# Mutating a minibinder against a putative DnaT-like domain-containing protein

The target was a putative DnaT-like domain-containing protein from Pseudomonadota.

Target sequence: MAGYGTNEGFAAWLADNGYAMPDSAPAPGVLRQRASVYVDGLYYDRFPGRPAGGAAQDRQWPRAVAVDRYGHALDDVTVPQRVIDASYQAAWIEAQNPGTLATTYTPGQNKVLTEVKGIKWEVVGNANADRAMVPVSTAVEALLAPILTPANIPAVLVV

Starting minibinder sequence: QYYYNDPFFMFLYKLAKKYGFTLYDVYRYYKQYGKEESFKKFFKVFDDEDDKKELKEFFKENQ

A model of the two together, with the target as the first chain:
């Protein structure tokens, strides 16, 4: 399954940003697939609503009853452009250093974290699992921010 | 405005959480679009006929 967007859209996005695809980069379709897996995997529990196609839908978008930061309902049949652009940003990061999006580290390992510019390593995981450090792109997160639920959702809004 | 005093909102959330919607999802849509539009939206989204029937009956009783 291809990732979000299209190869043509990805190429246009690169051009609009003045980015050049590295000569040894994986094929654009591979990059978009890896990027889409990354975006969905890292952000799914902060996306509003639920996947519109339920269990049959492989991607997190489109979503039903998703309301953005500004109070506008997102369409439940198309993927928002911000999600597509975030996936293109991640695809370009992967193109520069293939394998970066899939890299994780366990806290306490001696292995040096990758030095990819624009990537922070953040702890993820639950109380019952080994914590892991995953790459977080500030550029990807900034593109998604208007559609992400706030980190400190007020639990008392309704009770 | 505290929505826990709104019987339709609380009933809507009771059903919606079965589908994986968070309280915040229901709150944001309800706040933005109101009771009638929220009824219409969730009625379309629910796929269990009993849930649809319950929502419709409760909406009629809480107009």
């Amino acid at each position: 399954m291809a990732g979000y967007g299209t190869n043509e859209g990805f190429a246009a996005w690169l051009a609009d940003n003045g980015y050049a695809m590295p000569d040894s980069a994986p094929a654009p379709g591979v990059l978009r697939q890896r990027a889409s897996v990354y975006v969905d995997g890292l952000y799914y529990d902060r996306f509003p609503g639920r996947p519109a196609g339920g269990a049959a839908q492989d991607r997190q978008w489109p979503r039903a009853v998703a309301v953005d930061r500004y109070g506008h309902a997102l369409d439940d049949v198309t993927v928002p452009q911000r999600v597509i652009d975030a996936s293109y940003q991640a695809a370009w990061i992967e193109a520069q250093n293939p394998g970066t999006l899939a890299t994780t580290y366990t806290p306490g390992q001696n292995k040096v974290l990758t030095e990819v510019k624009g990537i922070k390593w953040e702890v993820v995981g639950n109380a019952n699992a080994d914590r892991a450090m995953v790459p977080v792109s500030t550029a990807v997160e900034a593109l998604l921010a208007p559609i992400l639920t706030p980190a400190n959702i007020p639990a008392v809004l309704v009770v | 405005q505290y929505y826990y005093n709104d019987p339709f909102f609380m009933f809507l959330y009771k059903l919606a959480k079965k589908y994986g919607f968070t309280l915040y999802d229901v709150y944001r849509y309800y706040k933005q679009y109101g009771k009638e539009e929220s009824f219409k939206k969730f009625f379309k989204v629910f796929d269990d006929e009993d849930d649809k029937k319950e929502l419709k009956e409760f909406f009629k009783e809480n107009q």

All structures and binding outcomes here are predictions, with no experimental measurement behind them.

Mutant 1. L23I+D25E ranked far lower than the starting design, which remained the running best. Both positions lay in the binder's helix 2, where L23 had rested against target V158 and D25 had hydrogen-bonded to the backbone of target G49. The mutant could not be placed reliably on the target. These mutations look conservative, but isoleucine branches closer to the backbone and glutamate is one carbon longer, so either may have spoiled a close fit.

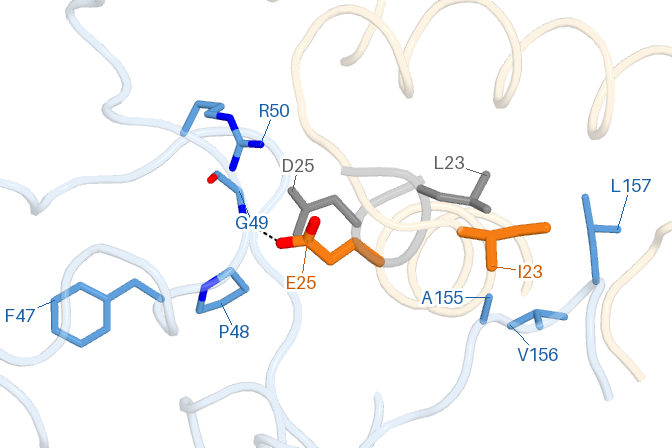
L23I and D25E, with old side chains in gray, new ones in orange and target residues, including G49, R50 and L157, in blue. Only one of the repeated predictions is pictured each time, with dashes for its possible hydrogen bonds; the text goes by what most predictions agree on, which may be fewer bonds.

Mutant 2. With Y4W+F21Q+Y29H+Q32R, predicted affinity fell sharply, and no dependable binding mode emerged. Binder loop residue F21 had lain against target G49, R50, A64 and V65. In helix 2, Y29 had covered target V65 and V67 and Q32 had met target G71, while Y4 had no stable contact. Making positions 21 and 29 more polar plausibly weakened the packing around the valines, though the four effects could not be separated.

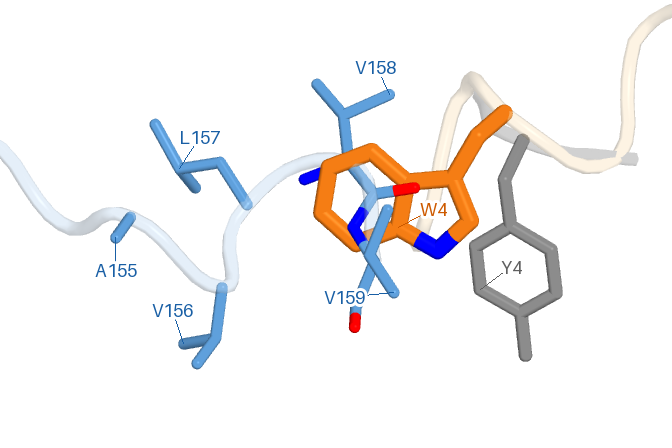
Y4W beside target residues A155 to V159, with the mutant overlaid on the earlier design's pose.

Mutant 3. K17L+K41A was predicted to be deleterious. In binder helix 3, K41 had leaned on target V65 and formed a salt bridge with target D76. Alanine only grazed V65, but binder K44 took over the bridge, while binder F21 lost its contact with target A64. Position 17, in helix 1, had no lasting target contact before or after. The contacts did not settle which mutation was responsible.

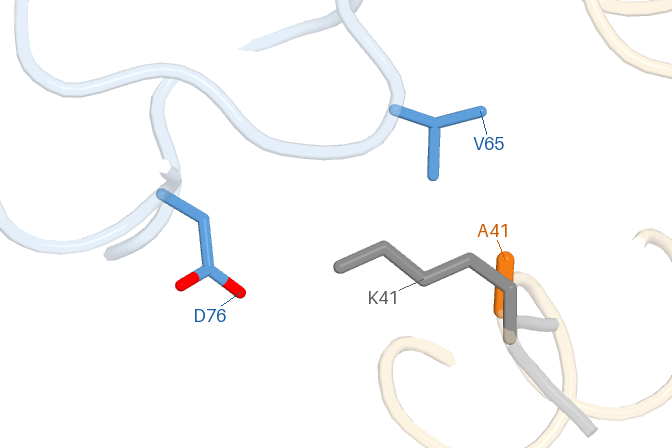
K41A with target V65 and D76.

Mutant 4. Q32N+F43Y came out ahead in the prediction and became the running best. The shorter amide at binder position 32 sat against target G71 as glutamine had, and position 43, in helix 3, made no persistent target contact with either ring. The contacts therefore did not explain the gain, and both mutations were carried forward.

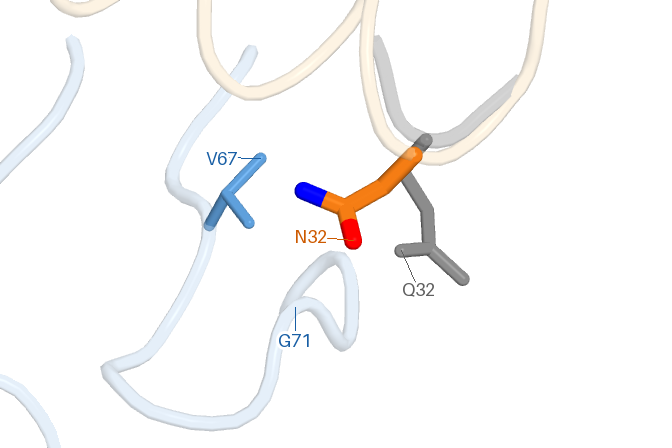
Q32N with target V67 and G71.

Mutant 5. Predicted binding was much weaker for Y2D+V45H than for the new running best. Binder Y2, in the N-terminal loop, had only brushed target V158 and V159, and V45, in helix 3, had only brushed target V65. Such light contacts did little to explain why the mutant lacked a reliable pose. One possibility is that the larger, more polar histidine fitted poorly beside the target valine.

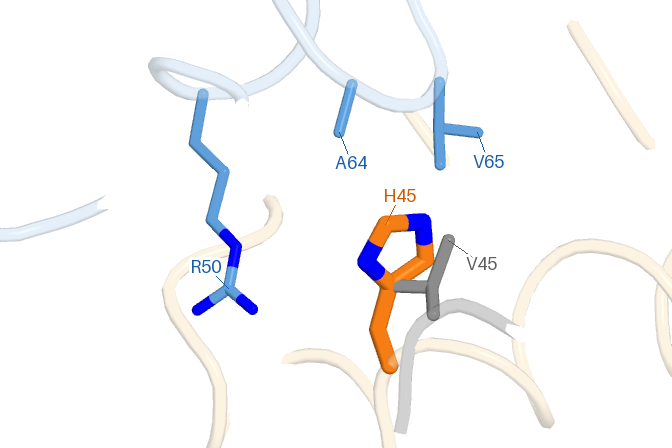
V45H with target R50, A64 and V65.

Mutant 6. N32D+K41R came out far behind in the prediction. The local contacts survived: binder D32 still met target G71, and R41 kept both the packing against target V65 and the salt bridge to target D76. Elsewhere, binder Y24 lost touch with target I153. This hardly accounted for so large a drop, although a new negative charge may have been unwelcome beside a target loop that already carried D68.

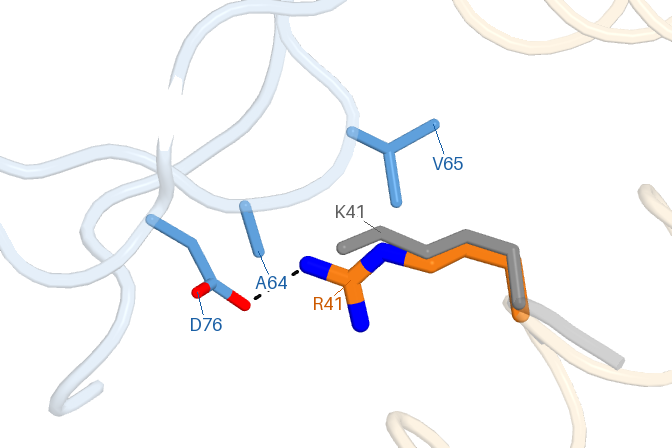
K41R with target A64, V65 and D76.

Mutant 7. Y24L+K41F was predicted to be strongly deleterious and gave no trustworthy model of the complex. Binder Y24, in helix 2, had spread across target P150, I153 and P154. Aromatic rings stack well on prolines, and leucine may have been a poor substitute for that flat face. Phenylalanine at position 41 also put an uncharged ring where lysine had paired with target D76, so either mutation could have contributed.

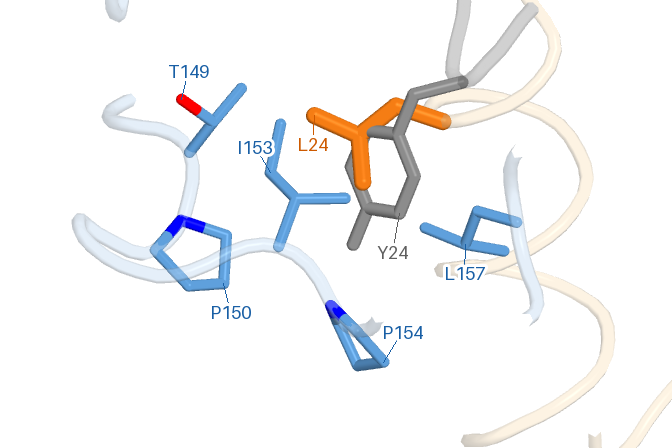
Y24L with target T149, P150, I153, P154 and L157.

Mutant 8. Y4Q+Y33F ranked lower than the running best. In binder helix 2, F33 still lay against target A73 but lacked the hydroxyl with which tyrosine had bonded to that residue's backbone. Binder Q4 gained packing against target V159, whereas L23 lost contact with target L157 and K41 lost its bridge to target D76. The missing hydrogen bond was a plausible cost, though it was one of several losses.

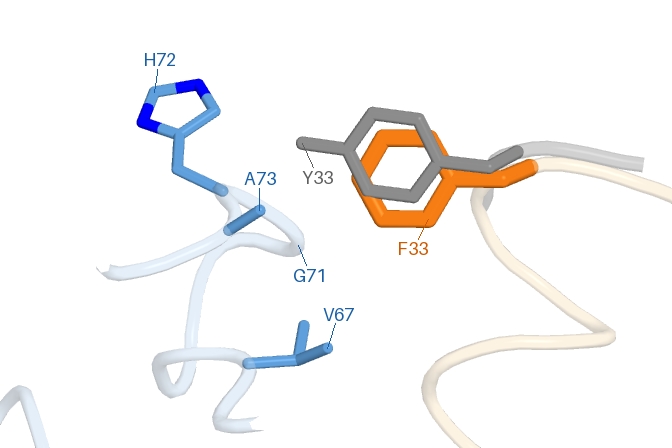
Y33F with target V67, G71, H72 and A73.

Mutant 9. Predicted affinity fell steeply with G20L+D25E, and the binder's position became uncertain. Binder G20, in the loop after helix 1, had lightly touched target R50, and leucine may have strained a turn that relied on glycine's flexibility. This was also the second large loss involving D25E, which suggested that the hydrogen bond to target G49 suited the shorter reach of aspartate.

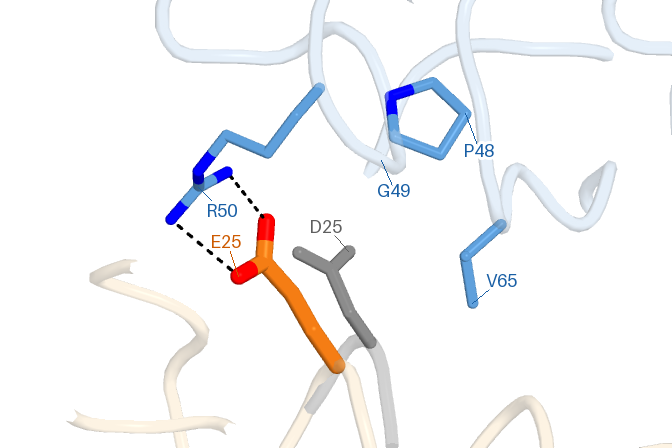
D25E with target P48, G49, R50 and V65.

Mutant 10. Y2A+Y4E+F21L+Y24A came out behind in the prediction. Alanine at binder position 24 gave up the packing against target P150, I153 and P154, and positions 2 and 4 lost their faint contacts with the target's C-terminus. L21 retained target G49, R50 and V65, missing only A64. Binder R28 also lost its hydrogen bond to target D68, and K41 its contact with target V65. Removing the Y24 ring seemed the likeliest cause, but it was not tested alone.

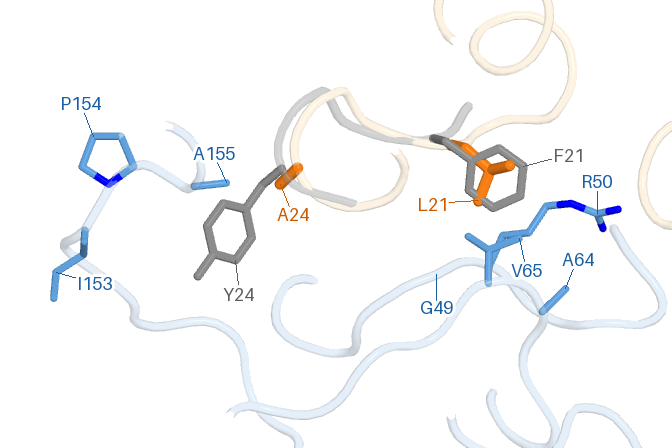
F21L and Y24A with target residues including G49, R50, V65, I153 and P154.

Mutant 11. Y4F+Y27F was predicted to be neutral, so the running best stayed unchanged. In binder helix 2, F27 rested on target L157 just as tyrosine had, while the glancing contact at position 4 shifted from target V158 to L157. Neither hydroxyl appeared to matter much, as would be expected where a ring simply meets a hydrophobic side chain.

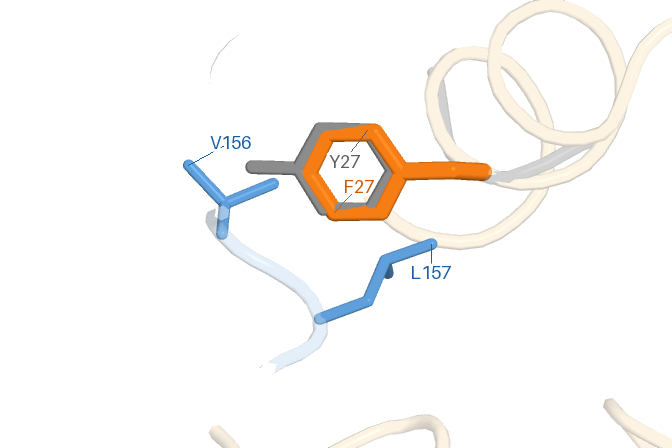
Y27F with target V156 and L157.

Mutant 12. Predicted affinity rose with F21L+K41A, and both mutations entered the running best. Binder L21 kept contact with target G49, R50 and V65 while releasing A64. A41 scarcely reached target V65, and K44 again took over the salt bridge to target D76. Binder V45 gained packing against target R50 and Y4 against target V159, although L23 lost target L157. Each mutation had appeared in a lower-ranking mutant (3 and 10), so those losses probably reflected the accompanying mutations or the background sequence. A combination's rank need not apply to each of its parts.

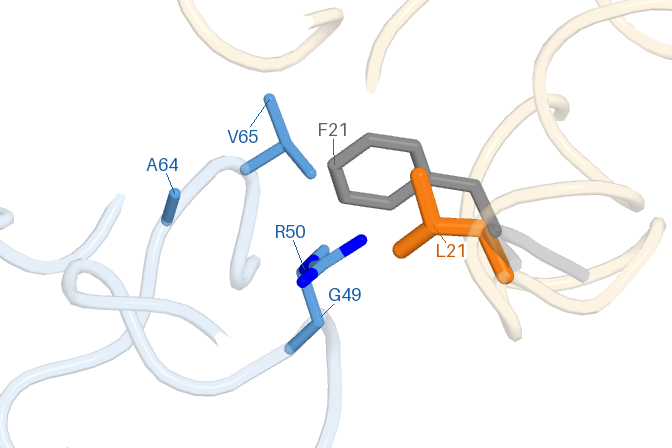
F21L with target G49, R50, A64 and V65.

Mutant 13. Predicted binding was weaker with L23G+R28K. Glycine removed the binder's contact from position 23 to target V158 and may also have loosened helix 2. In the same helix, K28 still lay on target V67 but lacked arginine's hydrogen bonds to the backbone of target D68 and R69. Binder V45 gained a backbone hydrogen bond to target R50, yet lost its packing against R50 and V65, and Y19 also stopped packing against R50. Such scattered changes suggested that the binder had shifted.

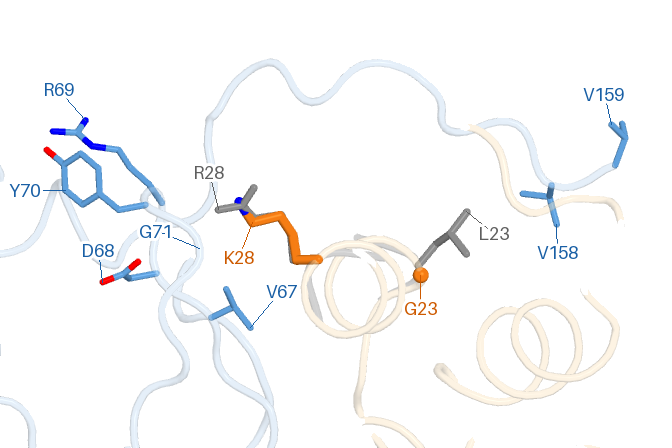
L23G and R28K with target residues including V67, D68, R69 and V158.

Mutant 14. Q1S+Y2N+R28M+E61A ranked higher and became the running best. Binder M28 kept the contact with target V67 without the hydrogen bonds to target D68 and R69. Those bonds thus appeared dispensable, and methionine's nonpolar chain may have suited the valine. S1 and N2 skimmed target L157, V158 and V159, binder Y4 moved from V159 to V158, and L23 regained L157. Position 61, in helix 4, made no steady contact either way. No single mutation could be credited.

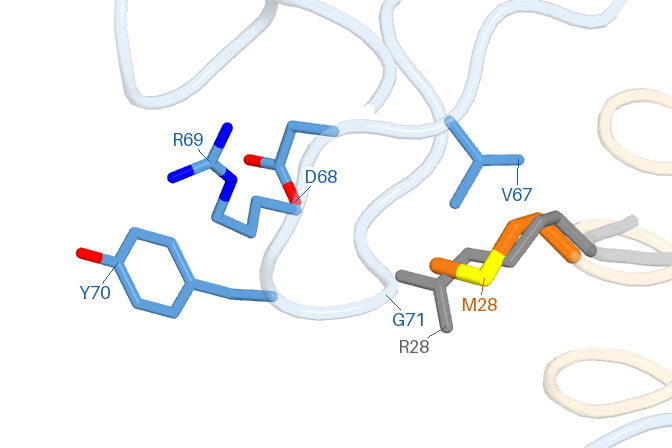
R28M with target residues V67 to G71.

Mutant 15. With Y3M+D25Q, predicted affinity fell far below that of the running best. Binder Q25 still lay against target P48, but its hydrogen bond went to the backbone of target F47 instead of G49. In the N-terminal loop, M3 lost only a faint contact with target L157. All three mutants that lengthened residue 25 had now ranked far lower, pointing to a preference for aspartate, although each carried a second mutation.

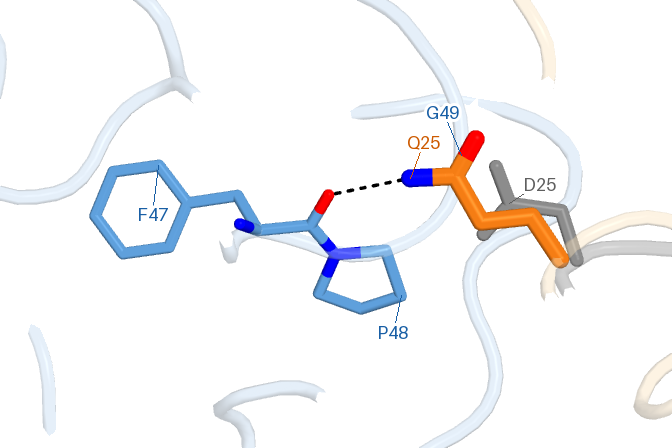
D25Q with target F47, P48 and G49.

Mutant 16. S1W+M28F+K44E+V45Q ranked far lower, and no convincing bound arrangement was found. Binder K44 had formed the salt bridge to target D76, which glutamate would be expected to repel. V45Q made a residue that had nestled against target R50 and V65 longer and polar. M28F added a rigid ring beside target V67, and S1W added bulk near the target's C-terminus. Charge reversal was a natural suspect, but any of the four could have contributed.

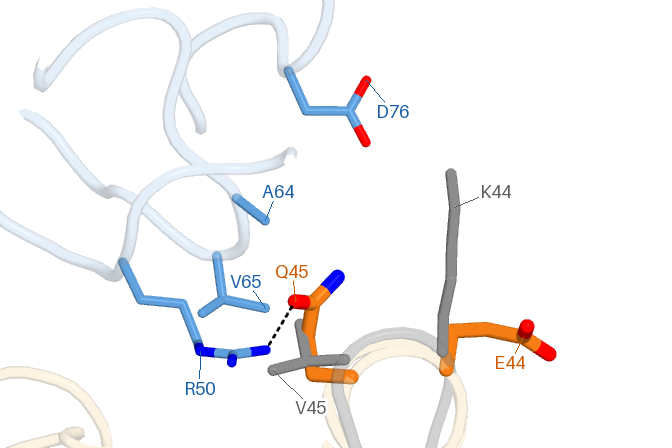
K44E and V45Q with target R50, A64, V65 and D76.

The best design overall was mutant 14, which ranked far higher than the start and had a confidently predicted interface. Its accumulated mutations were Q1S+Y2N+F21L+R28M+Q32N+K41A+F43Y+E61A.

Final sequence: SNYYNDPFFMFLYKLAKKYGLTLYDVYMYYKNYGKEESFKAFYKVFDDEDDKKELKEFFKANQ

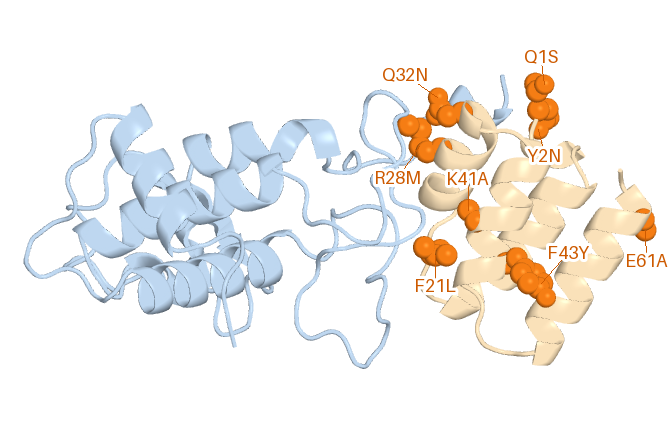
The whole final complex, with the target in pale blue, the binder in pale orange and the side chains that differ from the start as orange spheres.

The predictions favored a binder whose helix 2 carried most of the interface, combining hydrophobic packing with well-placed hydrogen bonds to the target backbone. The short carboxylate of binder D25 bonded to target G49, and the hydroxyl of Y33 to target A73. Toward the target's C-terminus, aromatic Y24 covered target T149, P150, I153 and P154, while binder L23, Y27 and Y4 met the hydrophobic stretch from V156 to V158. Phenylalanine served about as well as tyrosine at positions 4 and 27.

Around target V65 and V67, the predictions favored nonpolar or aromatic side chains, supplied by binder L21, M28, Y29, F42 and V45. Binder Y19 held target R50 through packing and a backbone hydrogen bond, the neutral amide N32 sat against target G71, and a helix 3 lysine, finally K44, paired with target D76.

The changes to avoid, as far as the predictions went, were lengthening D25, removing the Y24 ring or Y33 hydroxyl, placing glycine at 23, making positions 21, 29 or 45 more polar, and putting negative charge at 32 or 44. Because every mutant carried several mutations, each of these preferences remained an inference.